# Mutating a minibinder against a dynein heavy chain

A loop phenylalanine, flanked by proline and isoleucine, marks this site on the cytoplasmic-like dynein heavy chain of Mya arenaria. Beside it runs a helix rich in charged residues.

Target sequence: MSKEDKLKLLEEKAEKVATLSKRDMTELKSFGNPPTAIVDVLGATLKLLGEENTDWKNIMYSMSRNDGRSMQDLIADYDPDDVPDDKRAEAKKTLSQYDFEKVNRISVFTAVVYAWAVVAADF

Starting minibinder, 64 residues: MSESERRAALEEELEDTLFEARALARNFLRYGPPDPASPEAIEDLERLEDRLREAERLAEELAQ

Structure prediction before any mutation:
Amino acid sequence: MSKEDKLKLLEEKAEKVATLSKRDMTELKSFGNPPTAIVDVLGATLKLLGEENTDWKNIMYSMSRNDGRSMQDLIADYDPDDVPDDKRAEAKKTLSQYDFEKVNRISVFTAVVYAWAVVAADF
Amino acid sequence: MSESERRAALEEELEDTLFEARALARNFLRYGPPDPASPEAIEDLERLEDRLREAERLAEELAQ
């Protein structure tokens, strides 16, 4: 797949993230003790977005921000050229443990983000 | 805001609150702490109770 094809796919996935609903987020935020897959996928996403703190509380904070810097906002503005190679490799390794269907059974929000993150990490 | 708009807003808030309560219950049953007497489990159940109390408050407001 060419870089141009990857960029188009990345934009398509980011658009899906932008359509996630308040209820999709509420479902995810209602975990008191989220499964490891959820923390791993969303943590890897935060690493791609430049965050070092991938604790669940910081993940929830990132999703809930209303200052234009939420996880969803940063995904919309993501530029793969801004991400260090080691951060992409680390995220790719974490994400390789999962697949869309398994994640989607747990959380629609996380699965849509997963579909974006897999593309974002493969630049 | 008209009375019709006020009622629609309260009904939407009630529906959102009940959706959250259902999500809390589902996640507790499927992915909750293994010990239901743990502080984590009690905290999750307290969140559920709080959402149900809010749902009751919203329903009372709709009824007057």
């Amino acid at each position: 797949m060419s870089k141009e094809d990857k960029l188009k796919l990345l934009e398509e996935k980011a658009e899906k993230v932008a359509t996630l609903s308040k209820r999709d987020m509420t479902e995810l935020k209602s975990f008191g003790n989220p499964p490891t897959a959820i923390v791993d996928v969303l943590g890897a996403t935060l690493k791609l977005l430049g965050e070092e703190n991938t604790d669940w509380k910081n993940i929830m904070y990132s999703m809930s921000r209303n200052d234009g810097r939420s996880m969803q906002d940063l995904i919309a503005d993501y530029d793969p050229d801004d991400v260090p190679d080691d951060k992409r490799a680390e995220a790719k390794k974490t994400l390789s443990q999962y697949d869309f269907e398994k994640v989607n059974r747990i959380s629609v929000f996380t699965a849509v983000v997963y579909a974006w993150a897999v593309v974002a990490a493969d630049f | 805001m008209s009375e019709s708009e006020r009622r629609a807003a309260l009904e939407e808030e009630l529906e959102d609150t009940l959706f959250e309560a259902r999500a809390l219950a589902r996640n507790f049953l499927r992915y909750g702490p293994p010990d239901p007497a743990s502080p984590e489990a009690i905290e999750d159940l307290e969140r559920l109770e709080d959402r149900l109390r809010e749902a009751e408050r919203l329903a009372e407001e709709l009824a007057q």

The binder's first helix initially lay along target residues Lys22 to Ser30, and the following loop reached target Phe31, Pro35 and Ile106. All structures were modeled, and every verdict on binding is a prediction drawn from them, not a measurement. Each variant was compared with the best design so far, called the reference.

## Tyr31 to Phe and Gly32 to Pro

Mutating binder Tyr31 to Phe and Gly32 to Pro was predicted to boost binding greatly, and this variant became the reference. The ring still lay against target Phe31, Pro35 and Ile106, while the proline added a backbone hydrogen bond to target Asn33. Binder Arg30 gained a hydrogen bond to the target backbone at Ile106, and binder Arg26 lost one at Arg105. A less polar ring, a stiffer loop or both may have helped.

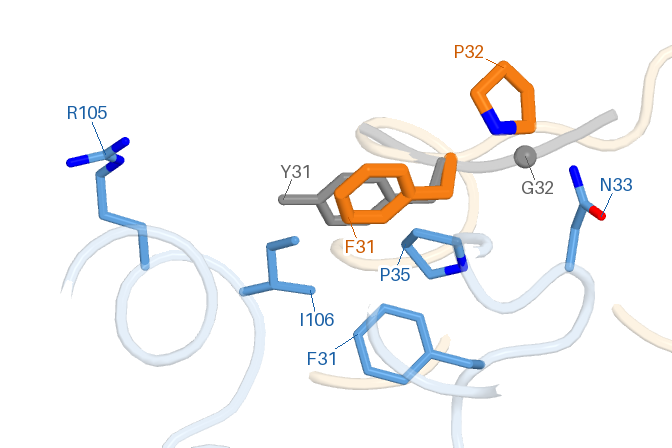
Tyr31 to Phe and Gly32 to Pro near target Phe31, Asn33, Pro35 and Ile106, with old side chains gray, new ones orange and target residues blue. Each close-up shows one of several predicted models, with close polar atoms joined by dashes; the discussion ignores those that don't recur across predictions.

## Leu24 to His

Binder Leu24 to His ranked far worse. Leucine had rested on target Ser30, which histidine only grazed, and binder Arg47 lost its hydrogen bond to the backbone of target Lys29. The polar ring probably fitted this spot poorly.

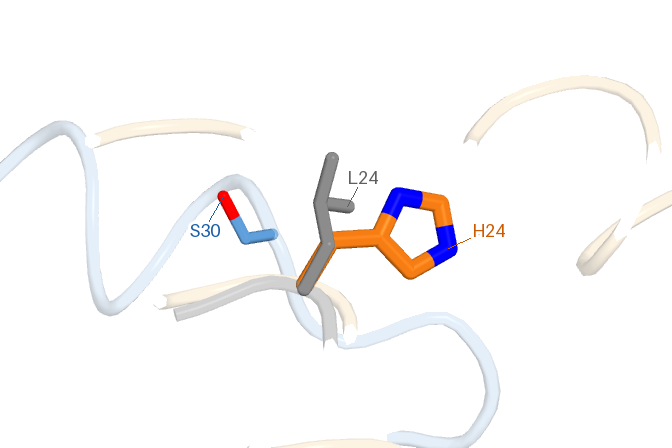
Leu24 to His beside target Ser30.

## Asp16 to Ala and Pro32 to Tyr

Together, binder Asp16 to Ala and Pro32 to Tyr were predicted to diminish binding sharply. No reliable complex emerged. Alanine could not retain the salt bridges to target Lys22 and Arg23, and tyrosine may have loosened the loop.

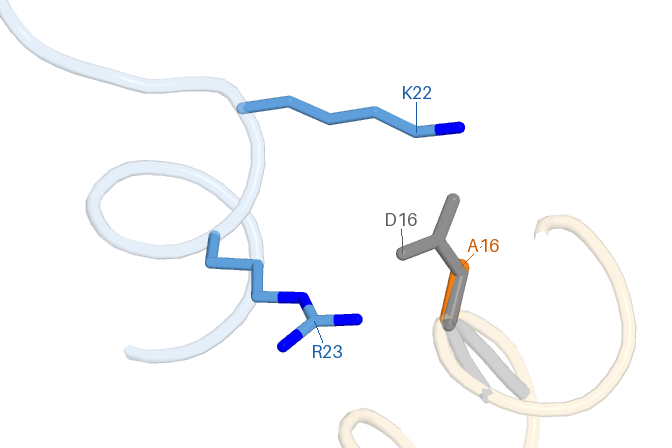
Asp16 to Ala, overlaid on the reference pose, near target Lys22 and Arg23.

## Phe31 to Leu and Pro32 to Glu

The variant carrying Phe31 to Leu and Pro32 to Glu ranked far worse. Its placement was uncertain. It lacked both the aromatic ring that had met the target's hydrophobic patch and the proline bonded to target Asn33, and either loss could have mattered.

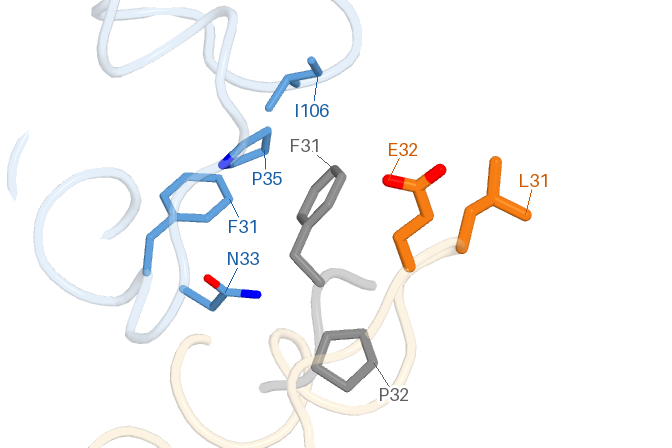
Phe31 to Leu and Pro32 to Glu, overlaid on the reference pose, near target Phe31, Asn33, Pro35 and Ile106.

## Phe19 to Glu

Predicted binding diminished steeply with binder Phe19 to Glu. The ring had covered target Arg23 and Thr26, whereas the variant had no dependable pose. A possible charge pair with the arginine apparently could not replace that packing.

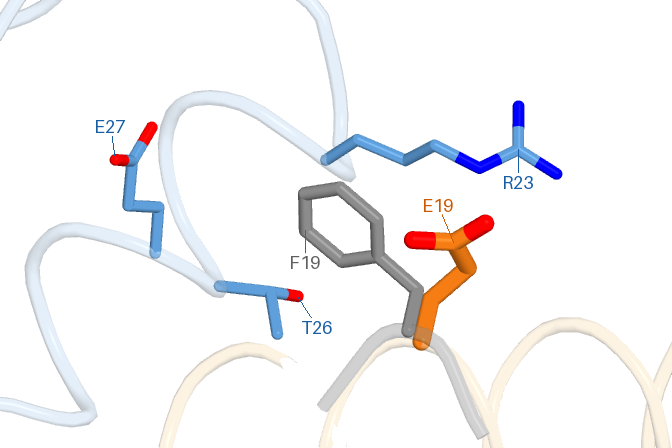
Phe19 to Glu beside target Arg23, Thr26 and Glu27.

## Phe19 to Arg

Binder Phe19 to Arg ranked far worse too, leaving the pose unresolved. Since both charges fared badly, the broad nonpolar face of phenylalanine was probably what suited target Thr26 and the aliphatic stem of target Arg23.

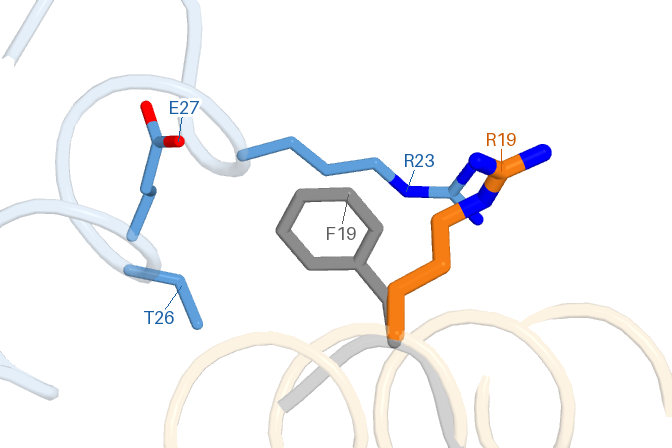
Phe19 to Arg, overlaid on the reference pose, near target Arg23, Thr26 and Glu27.

## Phe31 to Lys and Arg47 to Met

Combining binder Phe31 to Lys with Arg47 to Met was predicted to diminish binding greatly. The variant could not be placed reliably. Lysine would bring charge to the hydrophobic patch, and methionine's side chain could not donate a hydrogen bond to target Lys29.

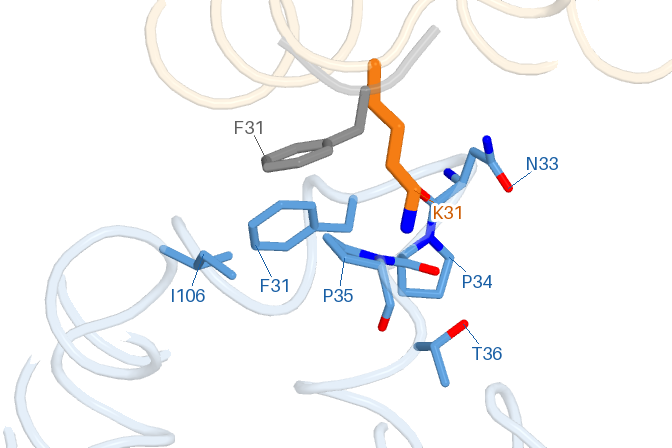
Phe31 to Lys, overlaid on the reference pose, near target Phe31, Pro35 and Ile106.

## Glu20 to Ala

With Glu20 to Ala, the binder ranked far worse and had no convincing pose. Glutamate had leaned on target Thr26 without forming a salt bridge, so its methylene groups may have supplied packing beyond alanine's reach.

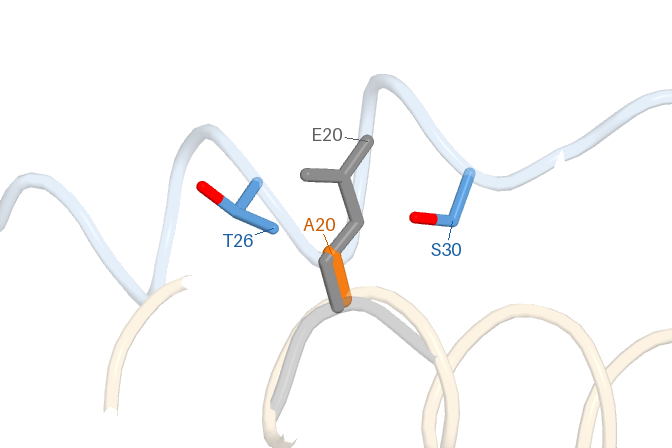
Glu20 to Ala, overlaid on the reference pose, near target Thr26 and Ser30.

## Asp16 to Gln and Arg30 to Leu

The binder mutations Asp16 to Gln and Arg30 to Leu ranked worse, and the pose changed. Glutamine met target Ser30 instead of pairing with Lys22 and Arg23. Leucine lay against target Lys102, Arg105 and Ile106 without arginine's hydrogen bond. The lost polar contacts may have set the binder's alignment.

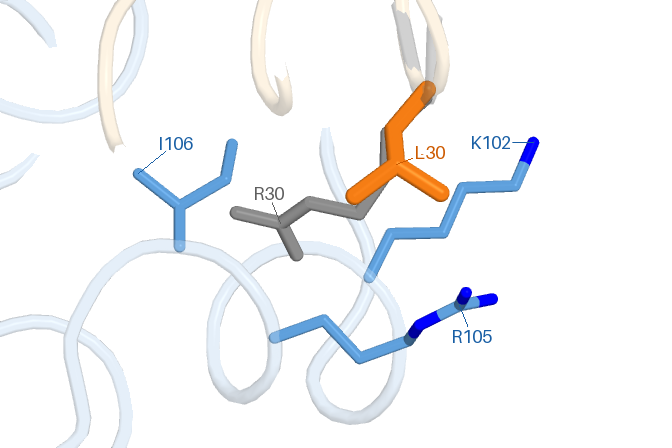
Arg30 to Leu near target Lys102, Arg105 and Ile106, with the reference overlaid on the new pose.

## Pro32 to Ser

Binder Pro32 to Ser was predicted to diminish binding markedly, and no trustworthy pose remained. Serine also has a backbone carbonyl to offer target Asn33, so proline's value probably lay in shaping the loop.

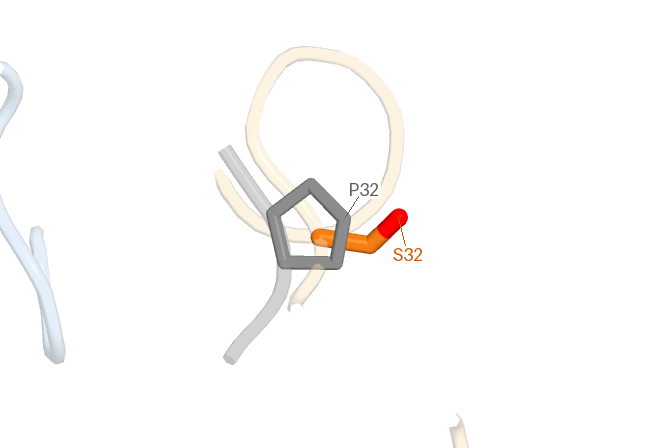
Pro32 to Ser in the binder.

## Asp16 to Phe and Pro33 to Lys

Pairing binder Asp16 to Phe with Pro33 to Lys gave a far worse ranking and an uncertain complex. Proline had only brushed target Asn33. Removing the acid facing target Lys22 and Arg23 was a plausible cause, though a looser loop could have contributed.

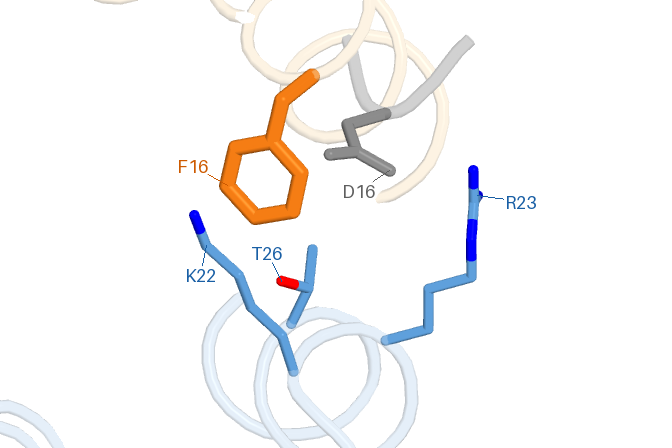
Asp16 to Phe beside target Lys22, Arg23 and Thr26.

## Asn27 to Arg and Phe31 to Tyr

Binder Asn27 to Arg with Phe31 to Tyr ranked far worse, without a credible pose. Asparagine had hydrogen bonded to the backbone of target Glu27 and touched target Phe31, a space perhaps too tight for arginine. The restored tyrosine hydroxyl's effect could not be separated.

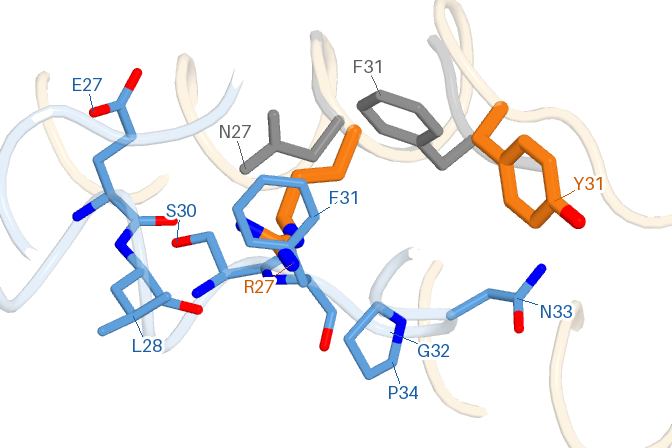
Asn27 to Arg and Phe31 to Tyr, overlaid on the reference pose, near target Glu27, Ser30 and Phe31.

## Glu15 to Asp and Asp16 to Ser

Mutating binder Glu15 to Asp and Asp16 to Ser greatly diminished predicted binding. The shorter acid at position 15 kept its salt bridge to target Arg23, but serine scarcely reached that residue and lost target Lys22. This pointed to the missing charge at position 16, without isolating it.

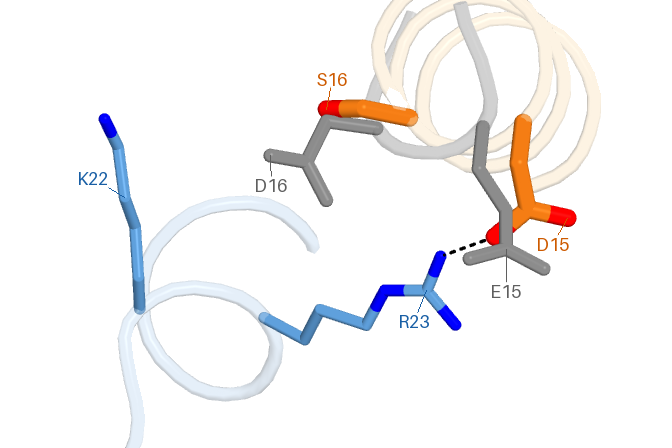
Glu15 to Asp and Asp16 to Ser beside target Lys22 and Arg23.

## Phe28 to Tyr and Asp44 to Val

The variant carrying Phe28 to Tyr and Asp44 to Val ranked better and became the reference. Neither ring contacted the target consistently, and valine only skimmed target Gly32, where aspartate had skimmed Gly32 and Asn33. These contacts did not explain the gain. Binder Asn27 and the backbone of binder Ala23 gained hydrogen bonds to target Ser30, suggesting an indirect effect.

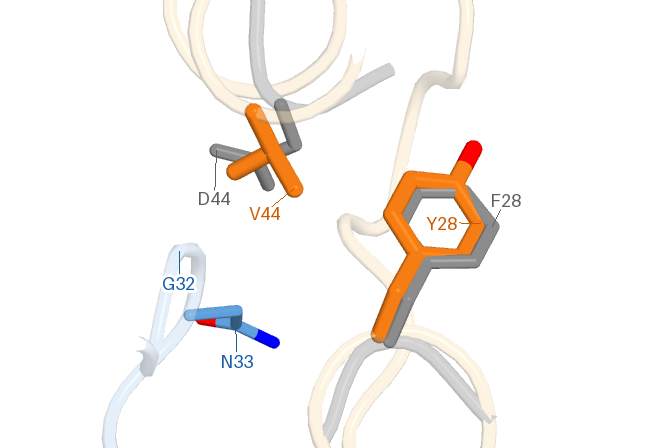
Phe28 to Tyr and Asp44 to Val with target Gly32 and Asn33.

## Arg30 to Tyr

Binder Arg30 to Tyr was predicted to diminish binding strongly. Arginine had hydrogen bonded to the target backbone at Arg105 and Ile106, whereas tyrosine found no lasting partner. Hydrogen bonds to target Ser30 and Asn33 also disappeared. New contacts, from binder Arg26 to target Arg105 and binder Pro33 to target Asn33, apparently did not compensate.

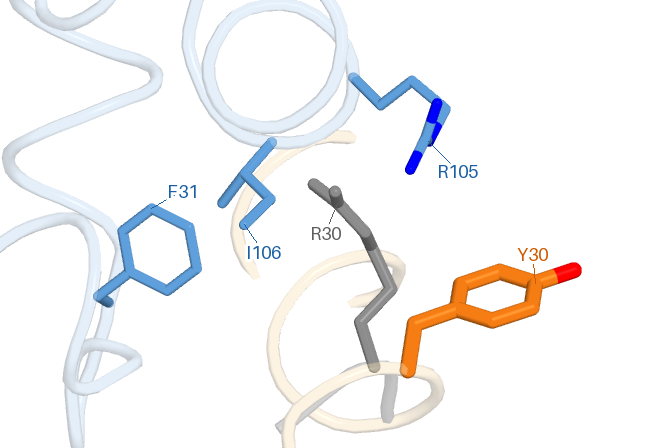
Arg30 to Tyr near target Phe31, Arg105 and Ile106.

## Phe31 to Met

Changing binder Phe31 to Met gave a far worse ranking. Methionine still touched target Phe31 and Pro35 but missed Ile106. Binder Pro32 also lost its bond to target Asn33, and binder Phe19 its contact with target Glu27. A flexible chain seemingly spanned the patch less well than a flat ring.

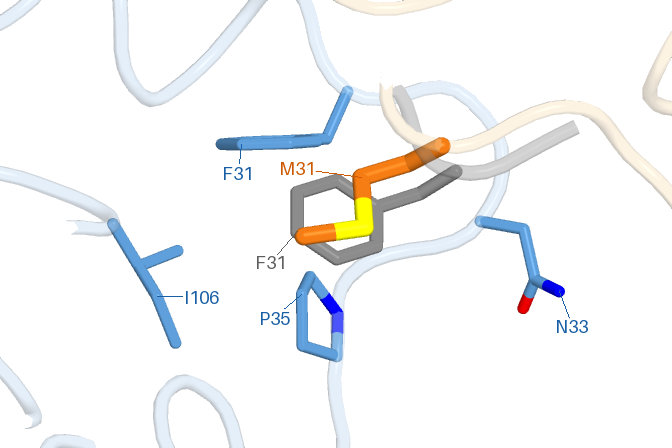
Phe31 to Met beside target Phe31, Asn33, Pro35 and Ile106.

## Glu20 to Tyr and Asn27 to Arg

With Glu20 to Tyr and Asn27 to Arg, the binder ranked far worse and its position became doubtful. The bulkier side chains may have disrupted glutamate's fit against target Thr26, asparagine's hydrogen bonds to target Glu27 and Ser30, or both.

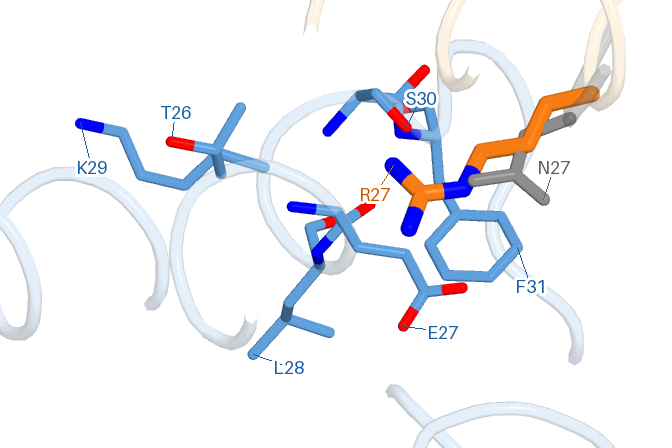
Asn27 to Arg, overlaid on the reference pose, near target Glu27, Ser30 and Phe31.

## Pro33 to Phe

Binder Pro33 to Phe was predicted to boost binding and was carried into the reference. Where proline had hardly met target Asn33, phenylalanine settled against both Gly32 and Asn33. Glycine leaves its backbone accessible to a ring, and this packing probably outweighed the lost hydrogen bond from binder Asn27 to the backbone of target Glu27.

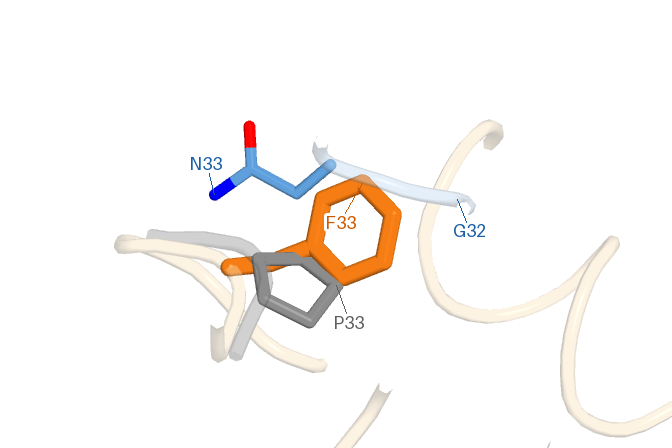
Pro33 to Phe beside target Gly32 and Asn33.

## Phe33 to Leu and Arg47 to Val

Binder Phe33 to Leu with Arg47 to Val ranked far worse. Leucine preserved contact with target Gly32 and Asn33, and binder Asn27 regained its bond to the target backbone. Valine, however, lost arginine's hydrogen bond to target Lys29. That loss was the likelier cause, although leucine's smaller surface may have contributed.

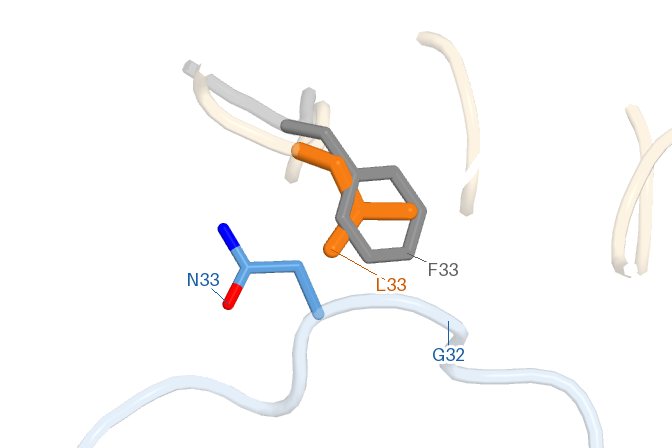
Phe33 to Leu beside target Gly32 and Asn33.

## The resulting design

The best design combined Phe28 to Tyr, Tyr31 to Phe, Gly32 to Pro, Pro33 to Phe and Asp44 to Val. It ranked far better than the start, with a confidently modeled interface.

Final sequence: MSESERRAALEEELEDTLFEARALARNYLRFPFPDPASPEAIEVLERLEDRLREAERLAEELAQ

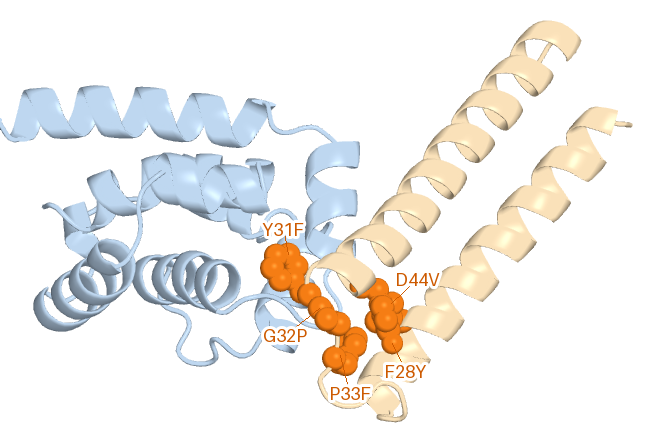
The final complex, with the target pale blue, the binder pale orange and side chains that differ from the start as orange spheres.

## What the predictions favored

Along the target helix, the predictions favored binder acids at positions 15 and 16 facing target Arg23, with the latter also reaching Lys22. Binder Phe19, Glu20 and Leu24 supplied packing, and compact Asn27 supplied hydrogen bonds. Binder Arg30 and Arg47 served as long donors to the target backbone, at Arg105 and Ile106 and at Lys29 respectively.

In the binder loop, the preferred residues were phenylalanine at 31 across the hydrophobic patch, proline at 32, and phenylalanine at 33 over target Gly32 and Asn33.

Single mutations in the binder argued against charge at 19, alanine at 20, histidine at 24, tyrosine at 30, methionine at 31 and serine at 32. Paired mutations argued, less directly, against removing the acid at 16, placing arginine at 27 or replacing Arg47 with a nonpolar residue.